The target is the ATP-dependent Clp protease adapter protein ClpS from Planctomycetota. Its site combines a pocket bordered by acidic residues with a neighboring, partly hydrophobic helical surface.

Target sequence: MASKSNAAVAEPEVATAAEPRQKRRQKPKRQPRYHVILWNDDDHTYSYVIQMMQKLFGHPQEKGFQIAEQVDKQGRAVCLTTTFEHAELKRDQIHAFGPDPGIPRCKGSMSATIEPETDVEN

Starting minibinder, 64 residues: RLKKIFDPVLWDLLENLVEEYEKIPGKEEMIKIFLKMYENQKDLPPEYKELIEKARKIAKEIEQ

The two are predicted to dock like this:
């Protein structure tokens, strides 16, 4: 039975699905994890970040303040570590959150990116 | 750089931290961080002086 060694374009993969009854359970697949990164800028306030973290991520004000301080002091902070598609949604939500009403020259949202989690379990 | 404008959101957070300290000690580090932000600002609204003084007392008690 030619399973899974598909470099040769052969289809052996039979032992996988048809044999869930053996142990039945695959181990949970480790999904790659992704950080949603919020980047520093000059046109937004701490309170904007606190409110955005609360509304988009459900973070309490204390955590929103910690994130704002980290962005301000270290240039960036992790808002959430999650699956890729969820991270994309959150990045897009940050990009759509809008200008800071407390900063008249502010023209739009803060910047966010997604990066893979470097798995340093230590 | 994020703007450090002490607006109602930040004042509400500091007020909540000070009130919680009286009930459950344990938020003192965030109060210290708040005061450090204030240390370099010269135009804080005077109506929050009492809250700042309470926060400073908390931060000093911890240093003891």
């Amino acid at each position: 039975m030619a399973s899974k060694s598909n470099a040769a374009v052969a289809e052996p993969e039979v032992a996988t699905a048809a044999e869930p009854r053996q142990k039945r359970r695959q181990k949970p697949k480790r999904q790659p994890r992704y950080h949603v990164i919020l980047w520093n800028d000059d046109d937004h306030t701490y309170s904007y970040v606190i409110q955005m973290m609360q509304k988009l991520f459900g973070h309490p004000q204390e955590k929103g303040f910690q994130i704002a301080e980290q962005v301000d002091k270290q240039g960036r902070a992790v808002c959430l570590t999650t699956t890729f598609e969820h991270a994309e949604l959150k990045r897009d939500q940050i990009h759509a959150f809008g200008p800071d009403p407390g900063i008249p020259r502010c023209k739009g949202s803060m910047s966010a990116t997604i990066e893979p989690e470097t798995d340093v379990e230590n | 750089r994020l703007k450090k404008i002490f607006d109602p959101v930040l004042w509400d957070l500091l007020e909540n931290l000070v009130e919680e300290y009286e009930k459950i000690p344990g938020k003192e580090e965030m109060i210290k961080i708040f005061l450090k932000m204030y240390e370099n600002q010269k135009d804080l609204p005077p109506e929050y002086k009492e809250l700042i003084e309470k926060a400073r007392k908390i931060a000093k008690e911890i240093e003891q």

The binder's N-terminal loop runs along target residues N40 to Y46 and reaches D72, while its first two helices cover the surface around target F65. Every structure and binding outcome described here is computed rather than measured. Each variant is made from, and compared with, the best design so far, called the reference. Mutations always refer to the binder.

L13P replaces a leucine in the first helix that rests against target Q61 and F65. It is predicted to impair binding severely. The variant cannot be placed reliably on the target, plausibly because proline both disrupts the helix and removes the leucine's packing.

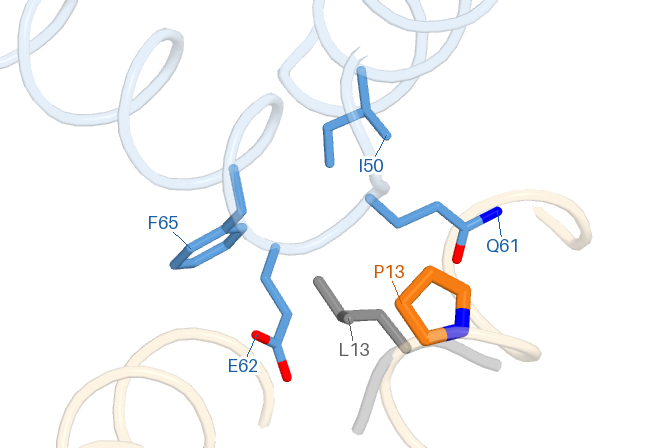
L13P near target Q61, E62 and F65, with the old side chain gray, the new one orange and target residues blue. The close-ups each come from a single predicted structure, whose polar contacts are dashed; some don't hold up in repeat predictions, and the text doesn't count them.

I5L changes a loop residue that touches target T45. Predicted binding is essentially unchanged, and I5 stays. Leucine reaches target I103 as well as T45, but losses elsewhere, including the hydrogen bond from binder L2 to target N40, may offset this.

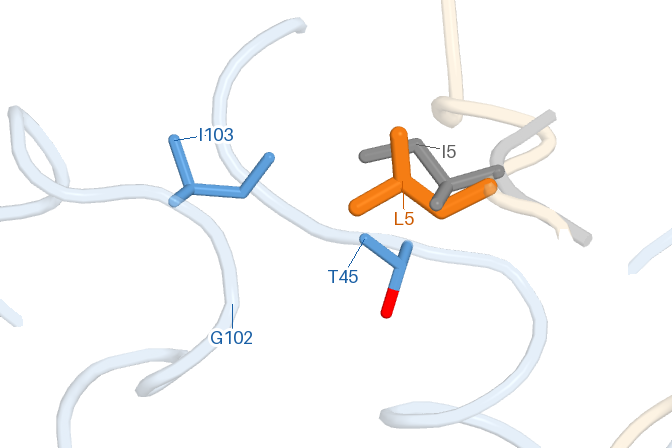
I5L beside target T45, G102 and I103.

R1Y and L17N are introduced together. The R1 backbone hydrogen-bonds to target D41 and D42, and L17 lies against target E62. The calculation strongly disfavors the pair. No dependable complex emerges, and the effects of the two mutations cannot be separated.

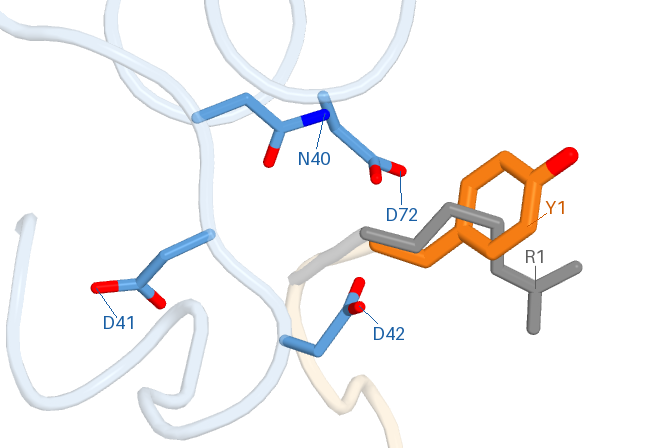
R1Y with target N40, D41, D42 and D72.

R1G with K3P alters the same arginine and a lysine that makes backbone hydrogen bonds to target H44 and Y46 and touches H44, T45 and I103. The variant is predicted to bind about as well as the reference and is not retained. G1 bonds only to target D42. Proline, which has no amide hydrogen, loses the lysine's backbone bonds but sits against target D42, D43, H44 and I103, which may partly compensate.

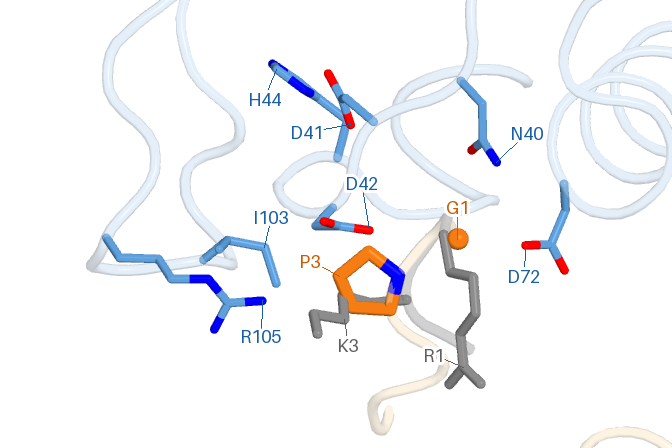
R1G and K3P among target D41, D42, H44 and I103.

R1K and D7Q change the arginine beside target D41 and D42 and an aspartate that hydrogen-bonds to target S47. This variant is expected to be a weaker binder. Its placement is uncertain; a disturbed bond to S47 is one possible cause, but neither mutation is tested alone.

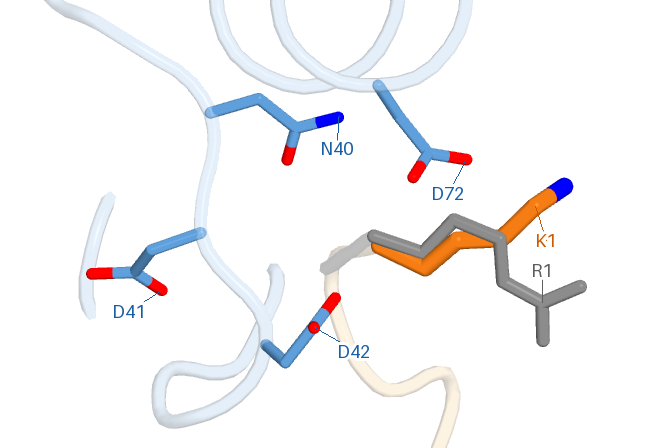
R1K near target N40, D41, D42 and D72.

L2N replaces the leucine in the pocket formed by target H44, Y46, V49, A68, V71 and D72. It is predicted to diminish binding sharply. No well-defined binding mode remains, probably because a polar amide is a poor substitute for leucine among these largely nonpolar side chains.

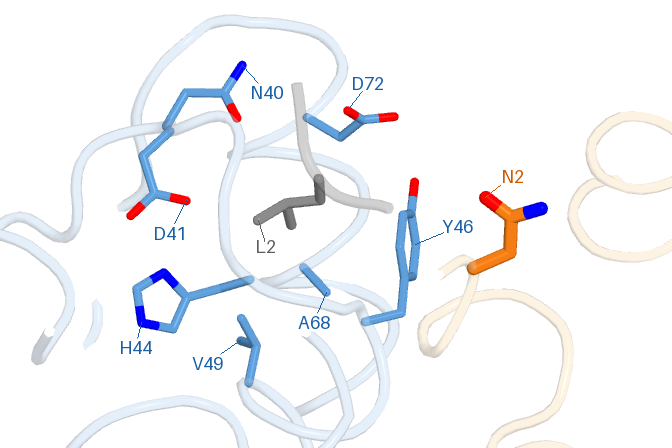
L2N laid onto the reference pose, with target H44, Y46, V49, A68 and D72.

D7V with L13F alters the hydrogen-bond partner of target S47 and the leucine against target Q61 and F65. The variant is predicted to bind much worse, and its position on the target is unresolved. Valine lacks a hydrogen-bonding side chain and phenylalanine may be too bulky, so either could be responsible.

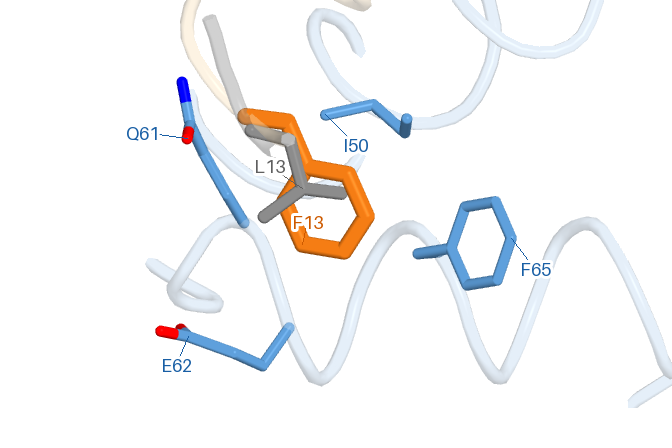
L13F facing target I50, Q61, E62 and F65.

L13Y changes only that leucine, next to target Q61 and F65. The calculation disfavors it and yields no reliable arrangement. Together with the proline and phenylalanine variants, this suggests that the position suits a medium-sized aliphatic residue that supports a helix.

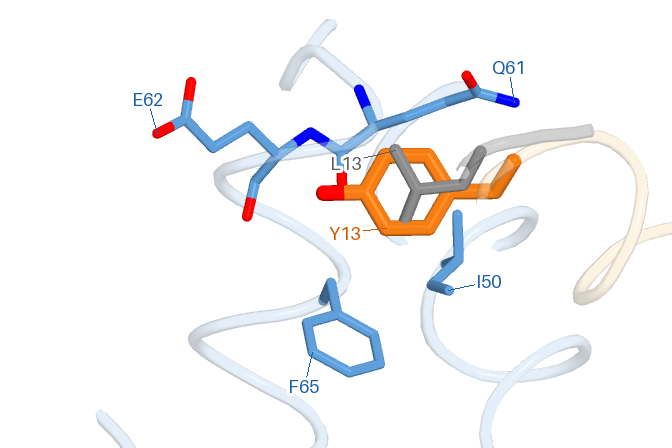
L13Y facing target I50, Q61, E62 and F65.

R1G, now alone, removes the side chain of the residue whose backbone bonds to target D41 and D42. It is predicted to improve binding, and the variant becomes the reference. Glycine keeps only the bond to D42, and binder L2 loses its bond to target N40, so the contacts do not explain the gain. A small residue may simply fit the pocket entrance more easily. The result also implies that K3P cancels this benefit in the earlier pair.

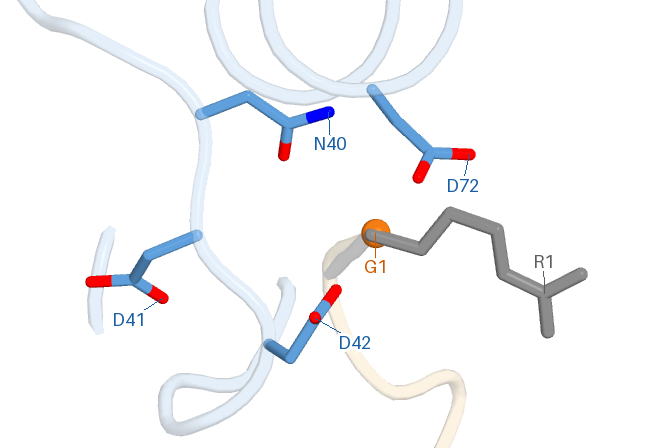
R1G beside target N40, D41, D42 and D72.

V9E replaces a first-helix valine in contact with target S47, I50 and Q51. A far weaker binder is expected. The complex is no longer predicted with confidence, perhaps because a charged carboxylate is costly to bury against I50.

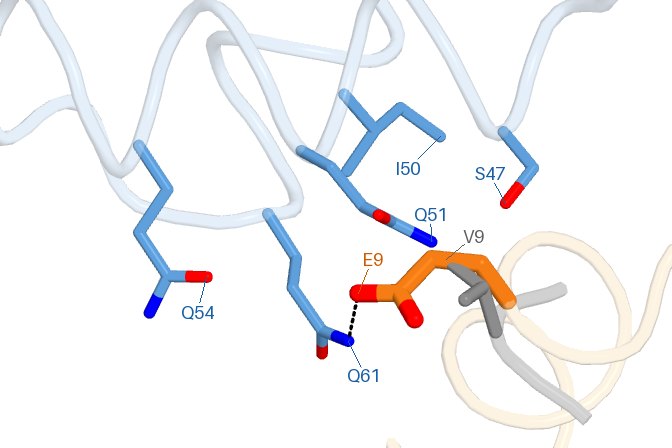
V9E near target S47, I50 and Q51.

K3S shortens the lysine that lies along target T45 and I103 and pairs its backbone with target H44 and Y46. The mutation is predicted to impair binding greatly. Serine preserves the backbone bonds and the T45 contact but does not reach I103. Because the better-tolerated proline does touch I103, nonpolar contact there appears to matter.

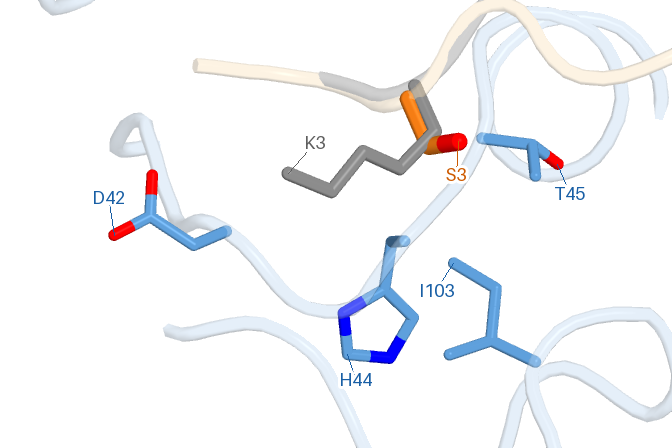
K3S with target H44, T45 and I103.

G1I and L2N change both the glycine bonded to target D42 and the leucine in the pocket. The combination is heavily disfavored by the calculation, with no trustworthy placement. L2N alone behaves similarly and could account for this, leaving the effect of isoleucine unknown.

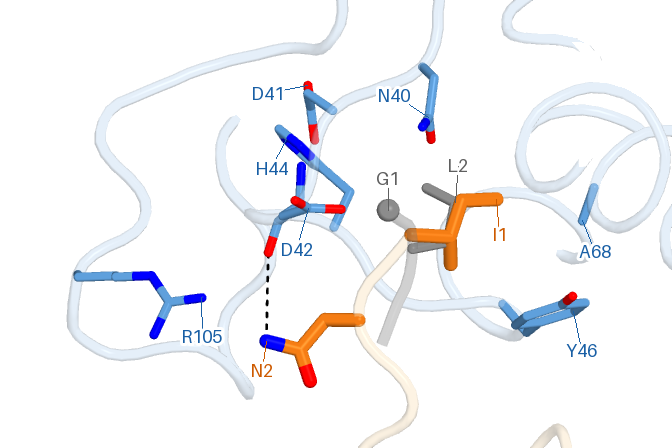
G1I and L2N among target D41, D42, H44, Y46 and A68.

E15K and K27A lie in the first and second helices, respectively. E15 has no persistent contact with the target, and K27 only grazes target E62. The pair is predicted to boost binding and is carried forward. Neither new residue engages the target steadily, so the contacts offer no explanation, and neither mutation can be credited alone.

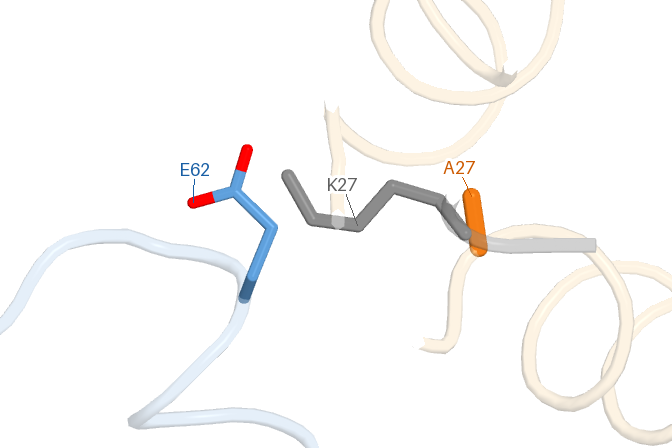
K27A near target E62.

W11F changes a first-helix tryptophan that makes no lasting contact with the target. The variant is predicted to bind much better and becomes the reference. Phenylalanine also stays off the interface, but binder N16 gains a hydrogen bond to target E62. The effect is probably indirect, with the smaller ring perhaps letting the helices settle differently.

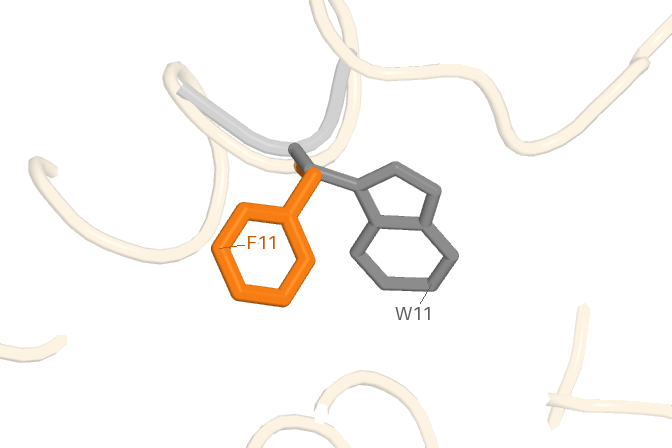
W11F, with no target residue close enough to be drawn.

M37Y replaces a second-helix methionine that leans on target Y46 and F65. The calculation shows no clear preference, so M37 stays. Tyrosine keeps Y46 and exchanges F65 for contact and a hydrogen bond with target E69, apparently an even trade.

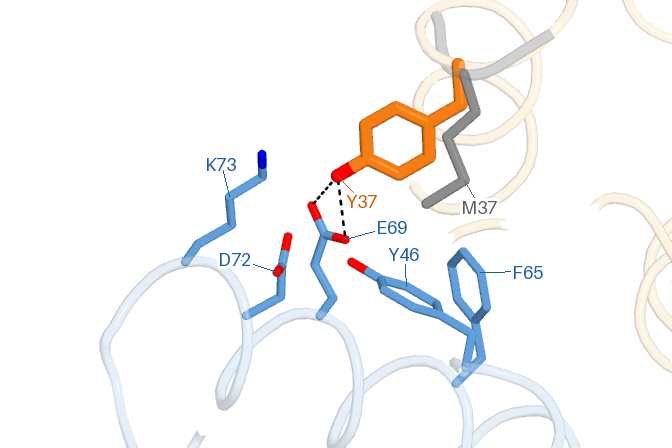
M37Y beside target Y46, F65 and E69.

L10F and I33F alter a leucine touching target Y46 and F65 and an isoleucine touching target F65 and E69. Together they are predicted to diminish binding greatly. Binder F10 now meets target Y46 and I50, and F33 meets target Y46 and F65. Binder N16 switches from target E62 to Q61, and binder M37 loses target Y46. The larger rings may crowd the interface, although their separate effects are unknown.

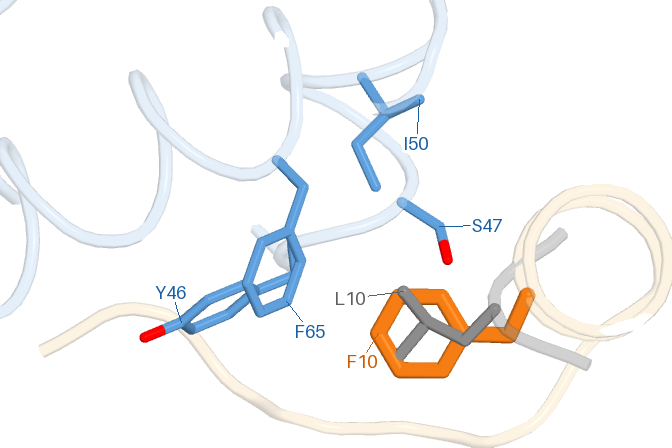
L10F among target Y46, S47, I50 and F65.

F34V and L35E change adjacent second-helix residues, of which F34 contacts target F65 and L35 has no regular target partner. The variant is predicted to bind worse. Valine still touches F65, while binder M30 loses target Q66. A smaller hydrophobic surface or the added charge could be the cause.

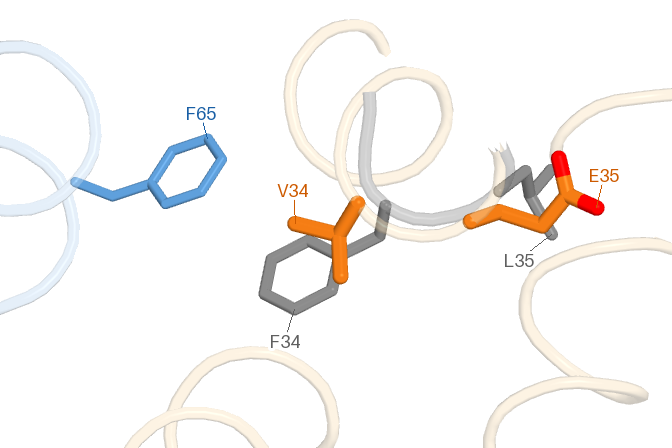
F34V and L35E with target F65.

L2H replaces the pocket leucine, whose backbone also bonds to target D41 and D72. It is predicted to impair binding. Histidine lies outside the pocket, against target I103, and the loop rearranges: binder G1 releases target D42, while binder K3 trades its links to target H44 and T45 for N40, D41 and D42. As with asparagine, the pocket seems ill-suited to a polar side chain.

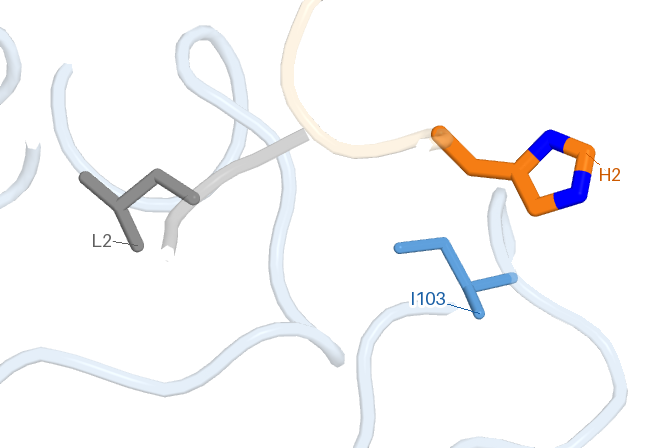
L2H near target I103, with the reference binder laid onto the new pose.

The best design of the series carries R1G, W11F, E15K and K27A. It has a confidently modelled interface and is expected to be a much stronger binder than the starting design.

Final sequence: GLKKIFDPVLFDLLKNLVEEYEKIPGAEEMIKIFLKMYENQKDLPPEYKELIEKARKIAKEIEQ

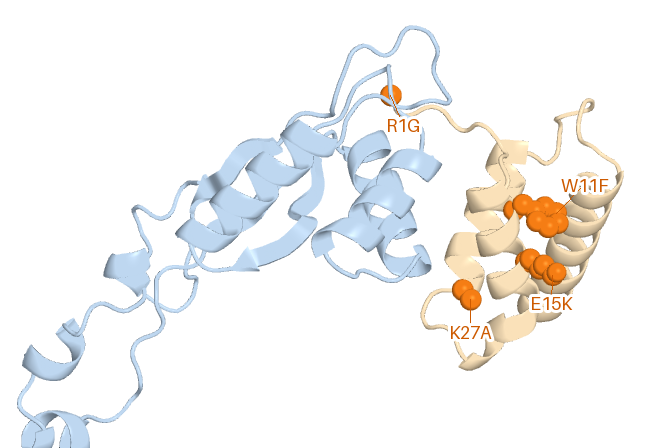
The final complex, with the target pale blue, the binder pale orange and side chains that differ from the start as orange spheres.

The predictions favor a binder whose N-terminal loop places leucine at position 2 in the pocket lined by target H44, Y46, V49, A68 and V71, held by backbone hydrogen bonds. They prefer glycine at position 1 and, at position 3, a residue such as lysine that both pairs with the target backbone and reaches target I103. Binder K4, D7 and N16 add polar links to target D72, S47 and E62, respectively, though none is tested alone.

On the helices, the favored design uses aliphatic V9, L10 and L13, together with M30, I33, F34 and M37, to cover target Y46, I50 and F65. Away from the interface, phenylalanine is preferred to tryptophan at binder position 11. The calculations argue against polar residues at position 2, serine at 3, glutamate at 9, proline or aromatic rings at 13, and simultaneous phenylalanines at 10 and 33.